The target is a NIPSNAP family protein from Micromonosporaceae.

Target sequence: MITCVVHYVIDPAQIEAFERFAREWMRLVAKHGGVHHGYFLPAEGASDRAEALFSFESLAAYERYRTRFGNDPEFVAADQIREDSGCVLRYERTFMRPFLPST

Starting nanobody, numbered sequentially: QVKLEESGGGLVQAGRSLRLSCAASEHTFINYDTGWFRQAPGKERESVAVIRDFNGRISYADSVKGRFTISRDNAKKTLYLQMNSLKPEDTAVYYCAAKRLSGREWDSWGQGTQVTVSS

Computed backbone of the complex, before any changes:
């Protein structure tokens, strides 16, 4: 299993739009075979940093999911929220091996 | 900066097909917009096809829509351009390029590969 960590720099004035984008993106990751672990938004500290974490069984599975972005109208619509609002100023994806607590 | 190397160019008859490849040394296409550009003699360099990294959205120049297909395989660290139904006006040097999303300009370029389409 591999976890994609997305490190966002956001416009704090557009936090509500970022939340709408994030809600749709979480659903779409799940639709396409991923497990989304949530978005983590500013609370204390920097007002413009957010993190999102989601996992696939492998990097190959992640790449197959990526091929669907441009072809699924729901992805296009969700990304339009980001484009229209300008809520994401910068991002970077880092791929990590999960080491999660047992439940 | 990403090191990029194109291959697959050459001389080909009009109506035929050619596939260009662009190799990178690492997982460099993650977090990069990637694309193919071309420059014919005496003309400005033009965008041919681009993949946006964020959403996977692809855009094509109008002159190549329906004939050319861009794709990338991050596991193989390779960007491709499938060129079908080639025309003499497709003759150009083709460049692979990458842009880190914090940058505003395409800042990584291959050396180019010549494509010549004869009638």
């Amino acid at each position: 299993m591999i976890t994609c960590v997305v490190h966002y720099v956001i416009d704090p004035a557009q936090i509500e739009a970022f939340e709408r984008f994030a809600r749709e993106w979480m659903r779409l990751v799940a639709k396409h075979g991923g497990v989304h672990h949530g978005y983590f938004l500013p609370a204390e500290g920097a007002s413009d940093r957010a993190e999102a974490l989601f996992s696939f069984e492998s990097l190959a599975a992640y790449e197959r999911y990526r091929t669907r972005f441009g072809n699924d109208p729901e992805f296009v619509a969700a990304d339009q929220i980001r484009e229209d609002s300008g809520c994401v100023l910068r991002y970077e994806r880092t791929f990590m091996r999960p080491f999660l607590p047992s439940t | 900066q990403v090191k990029l190397e194109e291959s697959g160019g050459g001389l080909v008859q009009a109506g035929r097909s050619l596939r260009l490849s662009c190799a990178a040394s690492e997982h460099t296409f993650i977090n990069y917009d990637t694309g193919w550009f071309r420059q014919a003699p005496g003309k400005e360099r033009e965008s041919v096809a681009v993949i946006r990294d964020f959403n996977g959205r692809i855009s094509y120049a109008d002159s190549v829509k329906g004939r050319f297909t861009i794709s990338r395989d991050n596991a193989k660290k390779t960007l491709y351009l499938q060129m079908n139904s080639l025309k003499p006006e497709d003759t150009a040097v083709y460049y692979c390029a990458a842009k880190r999303l914090s940058g505003r300009e395409w800042d990584s370029w291959g050396q180019g590969t010549q494509v010549t389409v004869s009638s």

Every structure and binding outcome described here is computed rather than measured.

Problem: What does F54L, in the nanobody's CDR2 loop, do to the starting design?

Solution: It is predicted to diminish binding sharply. Phe54 rests against the target's Tyr8, Phe21, Asp79, Arg82 and Tyr91, while its backbone hydrogen-bonds to Tyr91 and Arg93. With leucine, the model cannot place the nanobody reliably, perhaps because the smaller side chain fills this partly aromatic site poorly.

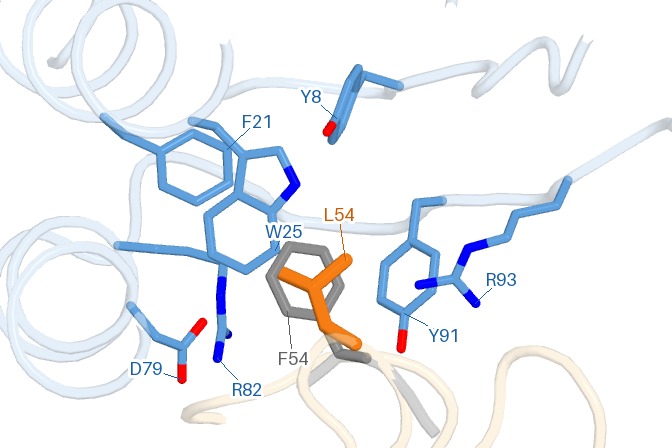
F54L, with the old side chain in gray, the new in orange, and target residues including Tyr8, Phe21 and Tyr91 in blue. Each close-up shows one of several predicted models, with close polar atoms joined by dashes; the text follows the consensus of the predictions, so the two can differ.

Problem: How does D53Y, one position earlier, fare?

Solution: Predicted affinity is far lower. Asp53 forms salt bridges with the target's Arg66 and Arg93 and a hydrogen bond with its Tyr91. Tyrosine yields no dependable binding arrangement; a bulky, neutral ring probably cannot replace an acid between two arginines.

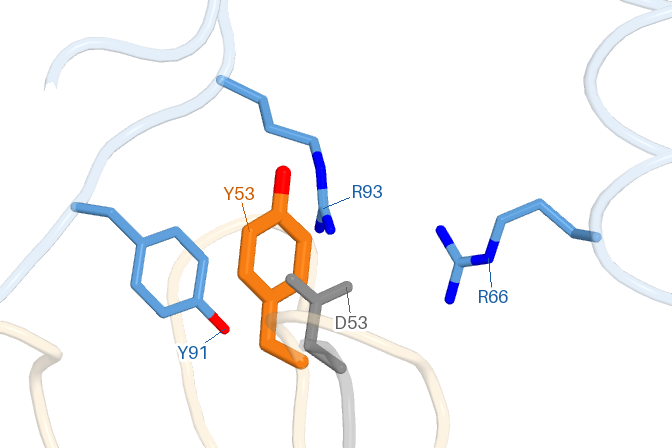
D53Y beside target Arg66, Tyr91 and Arg93.

Problem: What about a flexible side chain at position 54, with F54M?

Solution: This design is a poorer predicted binder. Methionine is hydrophobic but lacks the flat ring that meets the target's aromatic residues, and no convincing complex emerges.

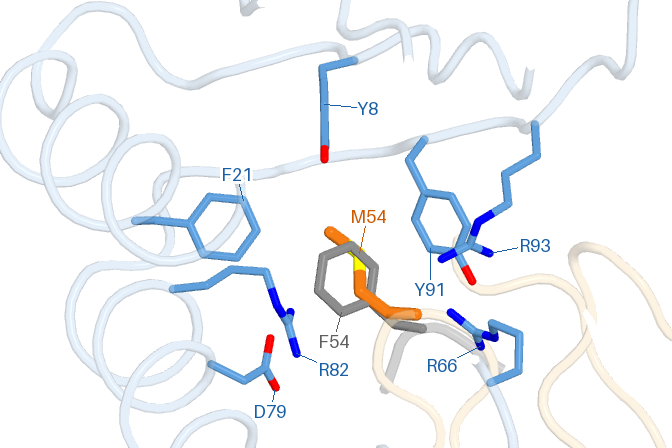
F54M near target Tyr8, Phe21 and Tyr91.

Problem: What happens when G56N adds a side chain to CDR2?

Solution: The replacement is predicted to boost binding, and this design becomes the parent on which the next is built. Gly56 only grazes the target's Arg66, Phe69 and Gly70. Asparagine hydrogen-bonds to that arginine's backbone and leans on Phe69, apparently putting an idle position to work.

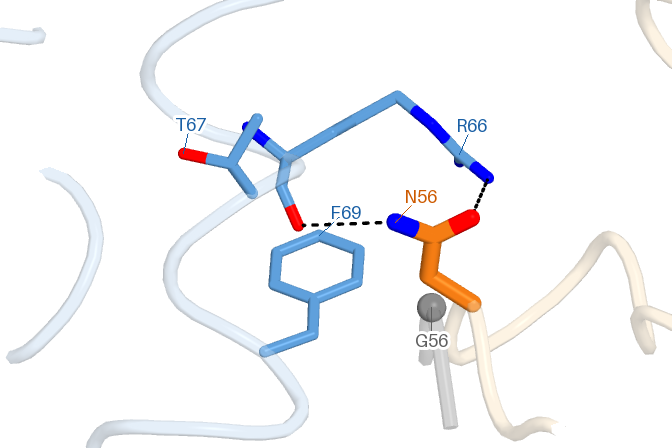
G56N with target Arg66, Thr67 and Phe69.

Problem: How does the new parent respond to N55D, also in CDR2?

Solution: The predicted effect is negative. Asn55 hydrogen-bonds to the target's Asp79, whereas aspartate brings a negative charge near both Asp79 and Glu83. Repulsion and the lost bond probably outweigh a new salt bridge from binder Arg52 to target Asp79.

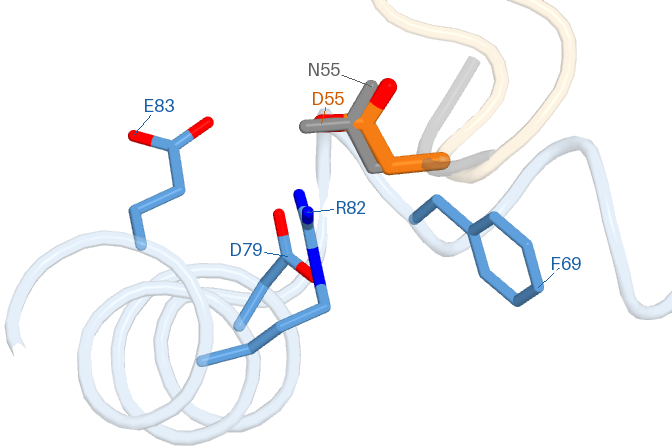
N55D near target Asp79, Arg82 and Glu83.

Problem: What does trimming a CDR3 side chain with L101V do?

Solution: Predicted affinity is higher, so L101V joins G56N in the parent. Leucine and the shorter, beta-branched valine both sit against the target's Tyr91, and the contacts do not explain the gain.

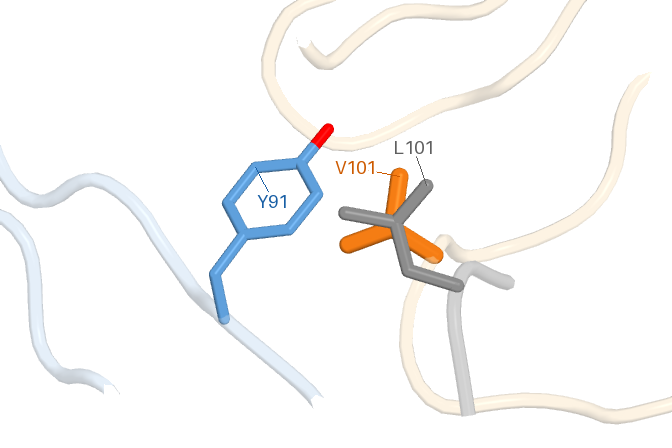
L101V beside target Tyr91.

Problem: How does F54L behave in the G56N/L101V parent?

Solution: The design is less likely to bind, by the model. This time leucine has a defined place, keeping the backbone hydrogen bonds and the contacts with target Arg82 and Tyr91. It loses phenylalanine's contacts with target Tyr8 and Phe21, suggesting a looser fit. The binder's Asp53 also loses a backbone hydrogen bond to target Arg93.

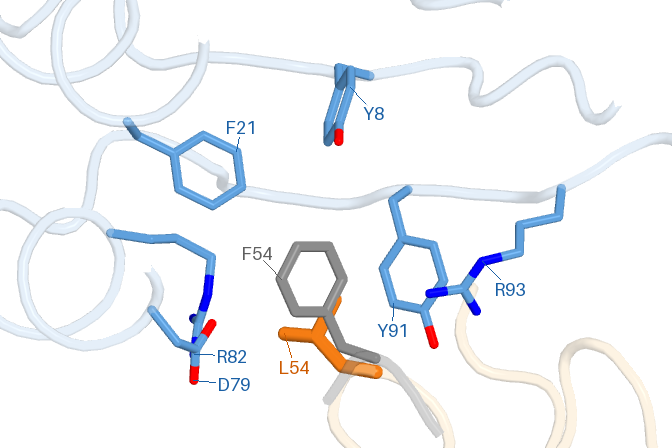
F54L among target Tyr8, Phe21, Arg82 and Tyr91.

Problem: What if F54G removes that side chain altogether?

Solution: Predicted affinity drops steeply. Glycine offers nothing in place of the ring's packing and makes the loop more flexible, which may be why the model settles on no reliable complex.

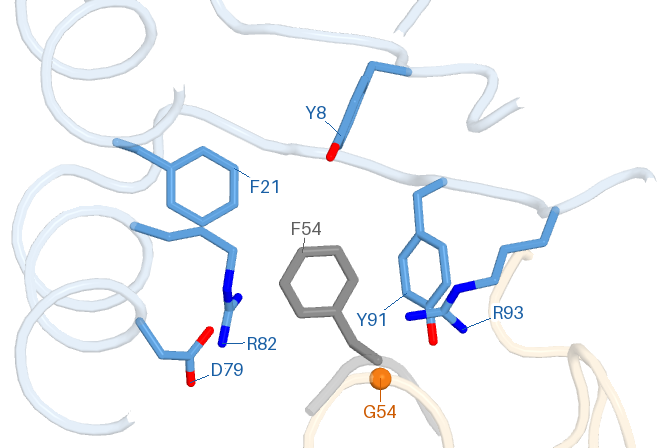
F54G with target Tyr8, Phe21, Arg82 and Tyr91.

Problem: What comes of placing a ring next door, with N55Y?

Solution: It is predicted to diminish binding. Tyrosine trades the hydrogen bond to target Asp79 for bonds to target Trp25 and Tyr65, nestling against them and nearby Phe69 and Phe75. However, the nanobody shifts: its Asp53 and Phe54 lose backbone hydrogen bonds to target Arg93, and its Asn56 loses the bond to target Arg66. The new contacts seem not to repay that disruption.

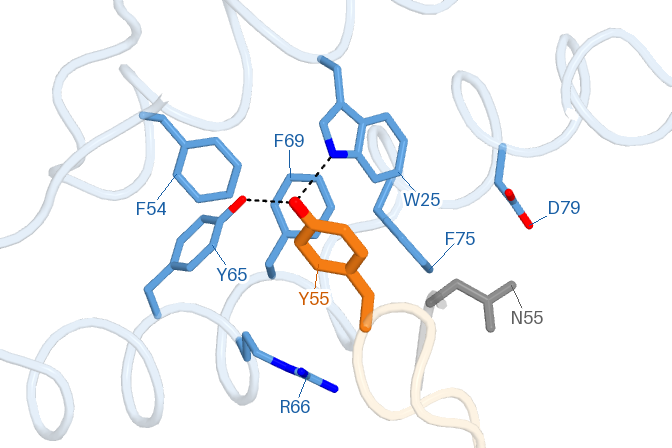
N55Y among target Trp25, Tyr65, Phe69, Phe75 and Asp79.

Problem: How does a larger ring at position 54, F54W, fare?

Solution: This design is a better predicted binder and becomes the parent. Tryptophan keeps the backbone hydrogen bonds and still lies against target Tyr91, while its indole NH can donate a hydrogen bond to target Asp79. That new bond plausibly outweighs the lost packing against target Tyr8, Phe21 and Arg82, and between binder Asn56 and target Phe69.

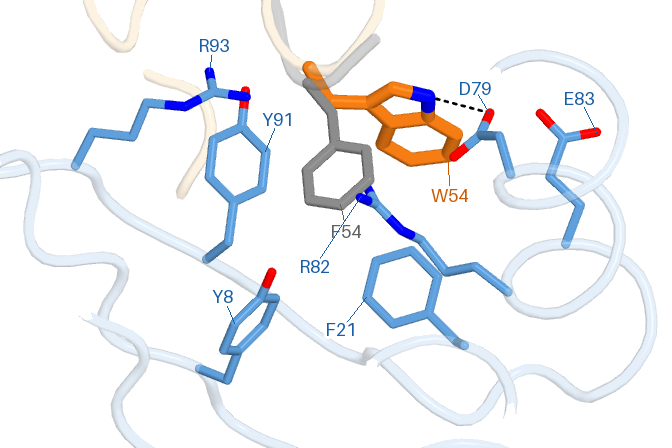
F54W with target Tyr8, Phe21, Asp79 and Tyr91.

Problem: With Trp54 in the parent, what does N55S do?

Solution: The predicted effect is strongly negative. Serine touches the target's Phe69 but gives up asparagine's hydrogen bond to target Asp79, probably because it is too short to reach.

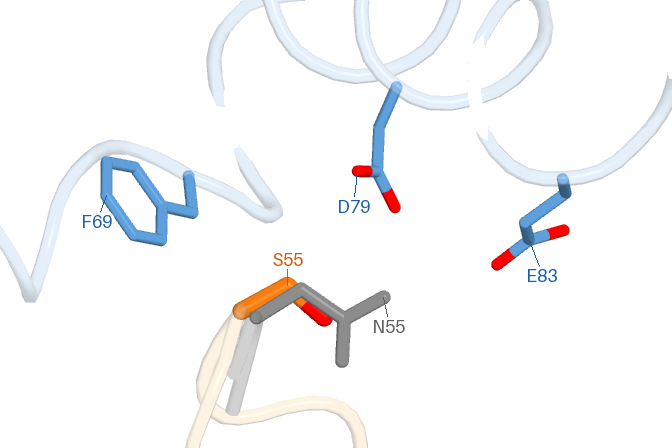
N55S near target Phe69, Asp79 and Glu83.

Problem: What follows when D53G strips position 53 to its backbone?

Solution: The design is much less likely to bind, by the model. Glycine makes backbone hydrogen bonds to target Arg66 and Arg93, but aspartate's salt bridge to Arg93 and hydrogen bond to target Tyr91 disappear. New contacts between binder Ile30 and target Arg93 apparently cannot compensate.

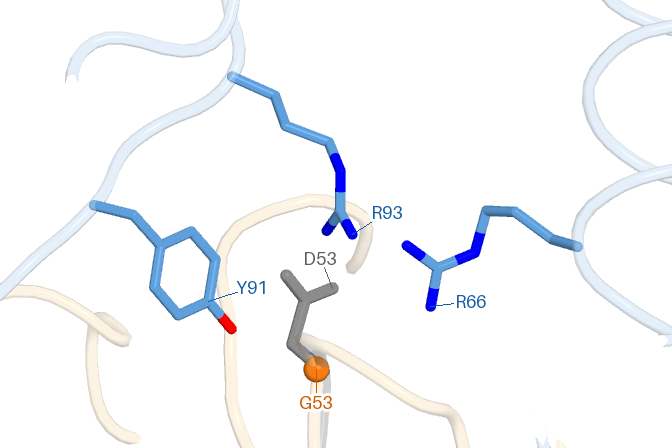
D53G beside target Arg66, Tyr91 and Arg93.

Problem: How does another polar aromatic compare, in W54Y?

Solution: Predicted affinity is far lower. Tyrosine retains the backbone hydrogen bonds and lies against target Arg82 and Tyr91, but misses tryptophan's bond to target Asp79. Its hydroxyl can donate a hydrogen bond too, so donor placement seems to matter.

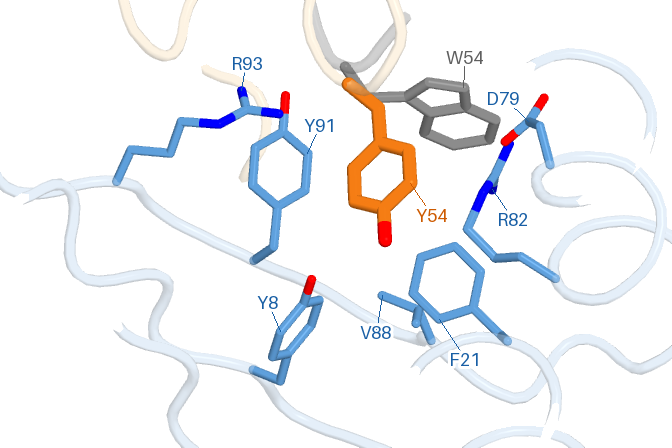
W54Y with target Asp79, Arg82 and Tyr91.

Problem: What does lengthening the acid with D53E do?

Solution: Predicted binding is essentially unchanged, and the parent keeps aspartate. Glutamate preserves the bonds to target Arg66, Tyr91 and Arg93, adding a salt bridge to the first and packing against the other two. The extra contacts bring no clear gain, suggesting that charge matters more than length.

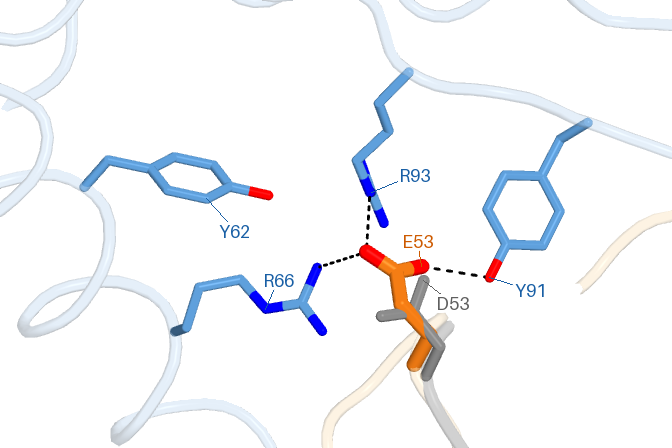
D53E among target Tyr62, Arg66, Tyr91 and Arg93.

Problem: And a small polar residue there, with D53S?

Solution: This is a much poorer predicted binder. Serine hydrogen-bonds to target Arg93, but the salt bridge and the bond to target Tyr91 are gone. Elsewhere, binder Ile30 gains contacts with Arg93, and binder Asn74 stops packing against target Glu63. A neutral hydrogen bond appears to be no substitute for the charge.

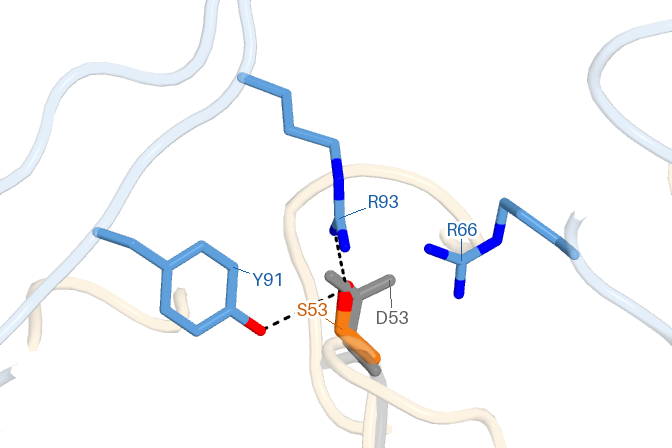
D53S next to target Arg66, Tyr91 and Arg93.

Problem: What happens when W54R introduces a positive charge?

Solution: It is predicted to diminish binding greatly. Arginine forms salt bridges with the target's Asp79 and Glu83, but sits near its positive Arg82 and loses the backbone hydrogen bond to its Arg93. Repulsion and the missing indole ring may cost more than the salt bridges return.

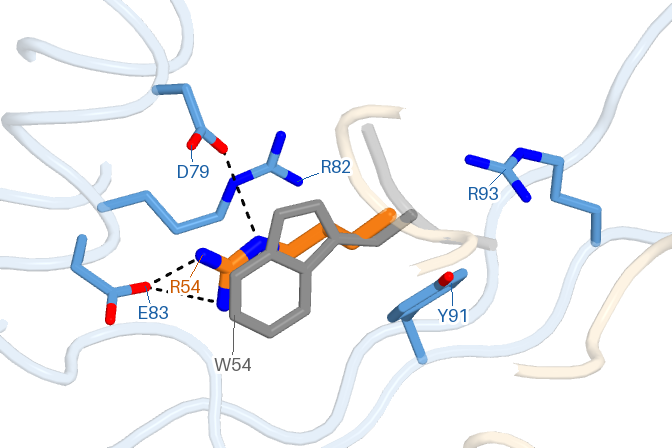
W54R near target Asp79, Arg82, Glu83 and Arg93.

Problem: How does N31K, over in CDR1, affect the parent?

Solution: Predicted affinity is much lower. Asn31 fits against target Glu92 and Arg93 and hydrogen-bonds to the latter's backbone, whereas lysine finds no lasting partner. Although some contacts form elsewhere, binder Trp54 and Asn74 lose hydrogen bonds to target Arg93 and Glu63, respectively. The short amide probably helps seat the nanobody on this strand.

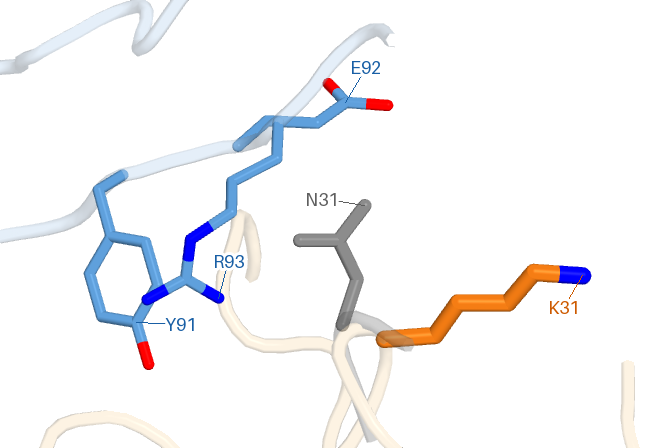
N31K beside target Tyr91, Glu92 and Arg93.

The best design overall is G56N/L101V/F54W. It is a far better predicted binder than the starting nanobody, with moderate confidence in its modelled interface.

Final sequence: QVKLEESGGGLVQAGRSLRLSCAASEHTFINYDTGWFRQAPGKERESVAVIRDWNNRISYADSVKGRFTISRDNAKKTLYLQMNSLKPEDTAVYYCAAKRVSGREWDSWGQGTQVTVSS

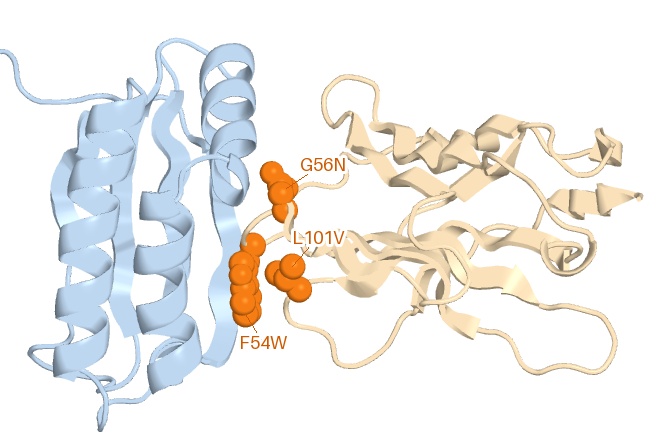
The final complex, with the target in pale blue, the binder in pale orange, and the side chains changed by G56N/L101V/F54W as orange spheres.

Against this target, the predictions favor an interface centered on CDR2. Binder position 53 needs an acid, aspartate or glutamate, facing target Arg66, Tyr91 and Arg93. Position 54 does best with tryptophan, which combines packing against target Tyr91 with a hydrogen bond to target Asp79. Asparagines at 55 and 56 supply hydrogen bonds to target Asp79 and Arg66, respectively. Outside CDR2, the model prefers asparagine to lysine at 31 and valine to leucine at 101. Salt bridges from binder Arg57 and Arg100 to target Glu83 and Glu92 appear in both the starting and final designs, though no replacement tests them.

The predictions argue against neutral residues at 53, smaller or positively charged ones at 54, and an acid, a shorter side chain or a bulky ring at 55. They also caution against gaining new contacts at the expense of the backbone hydrogen bonds to the target's Arg93.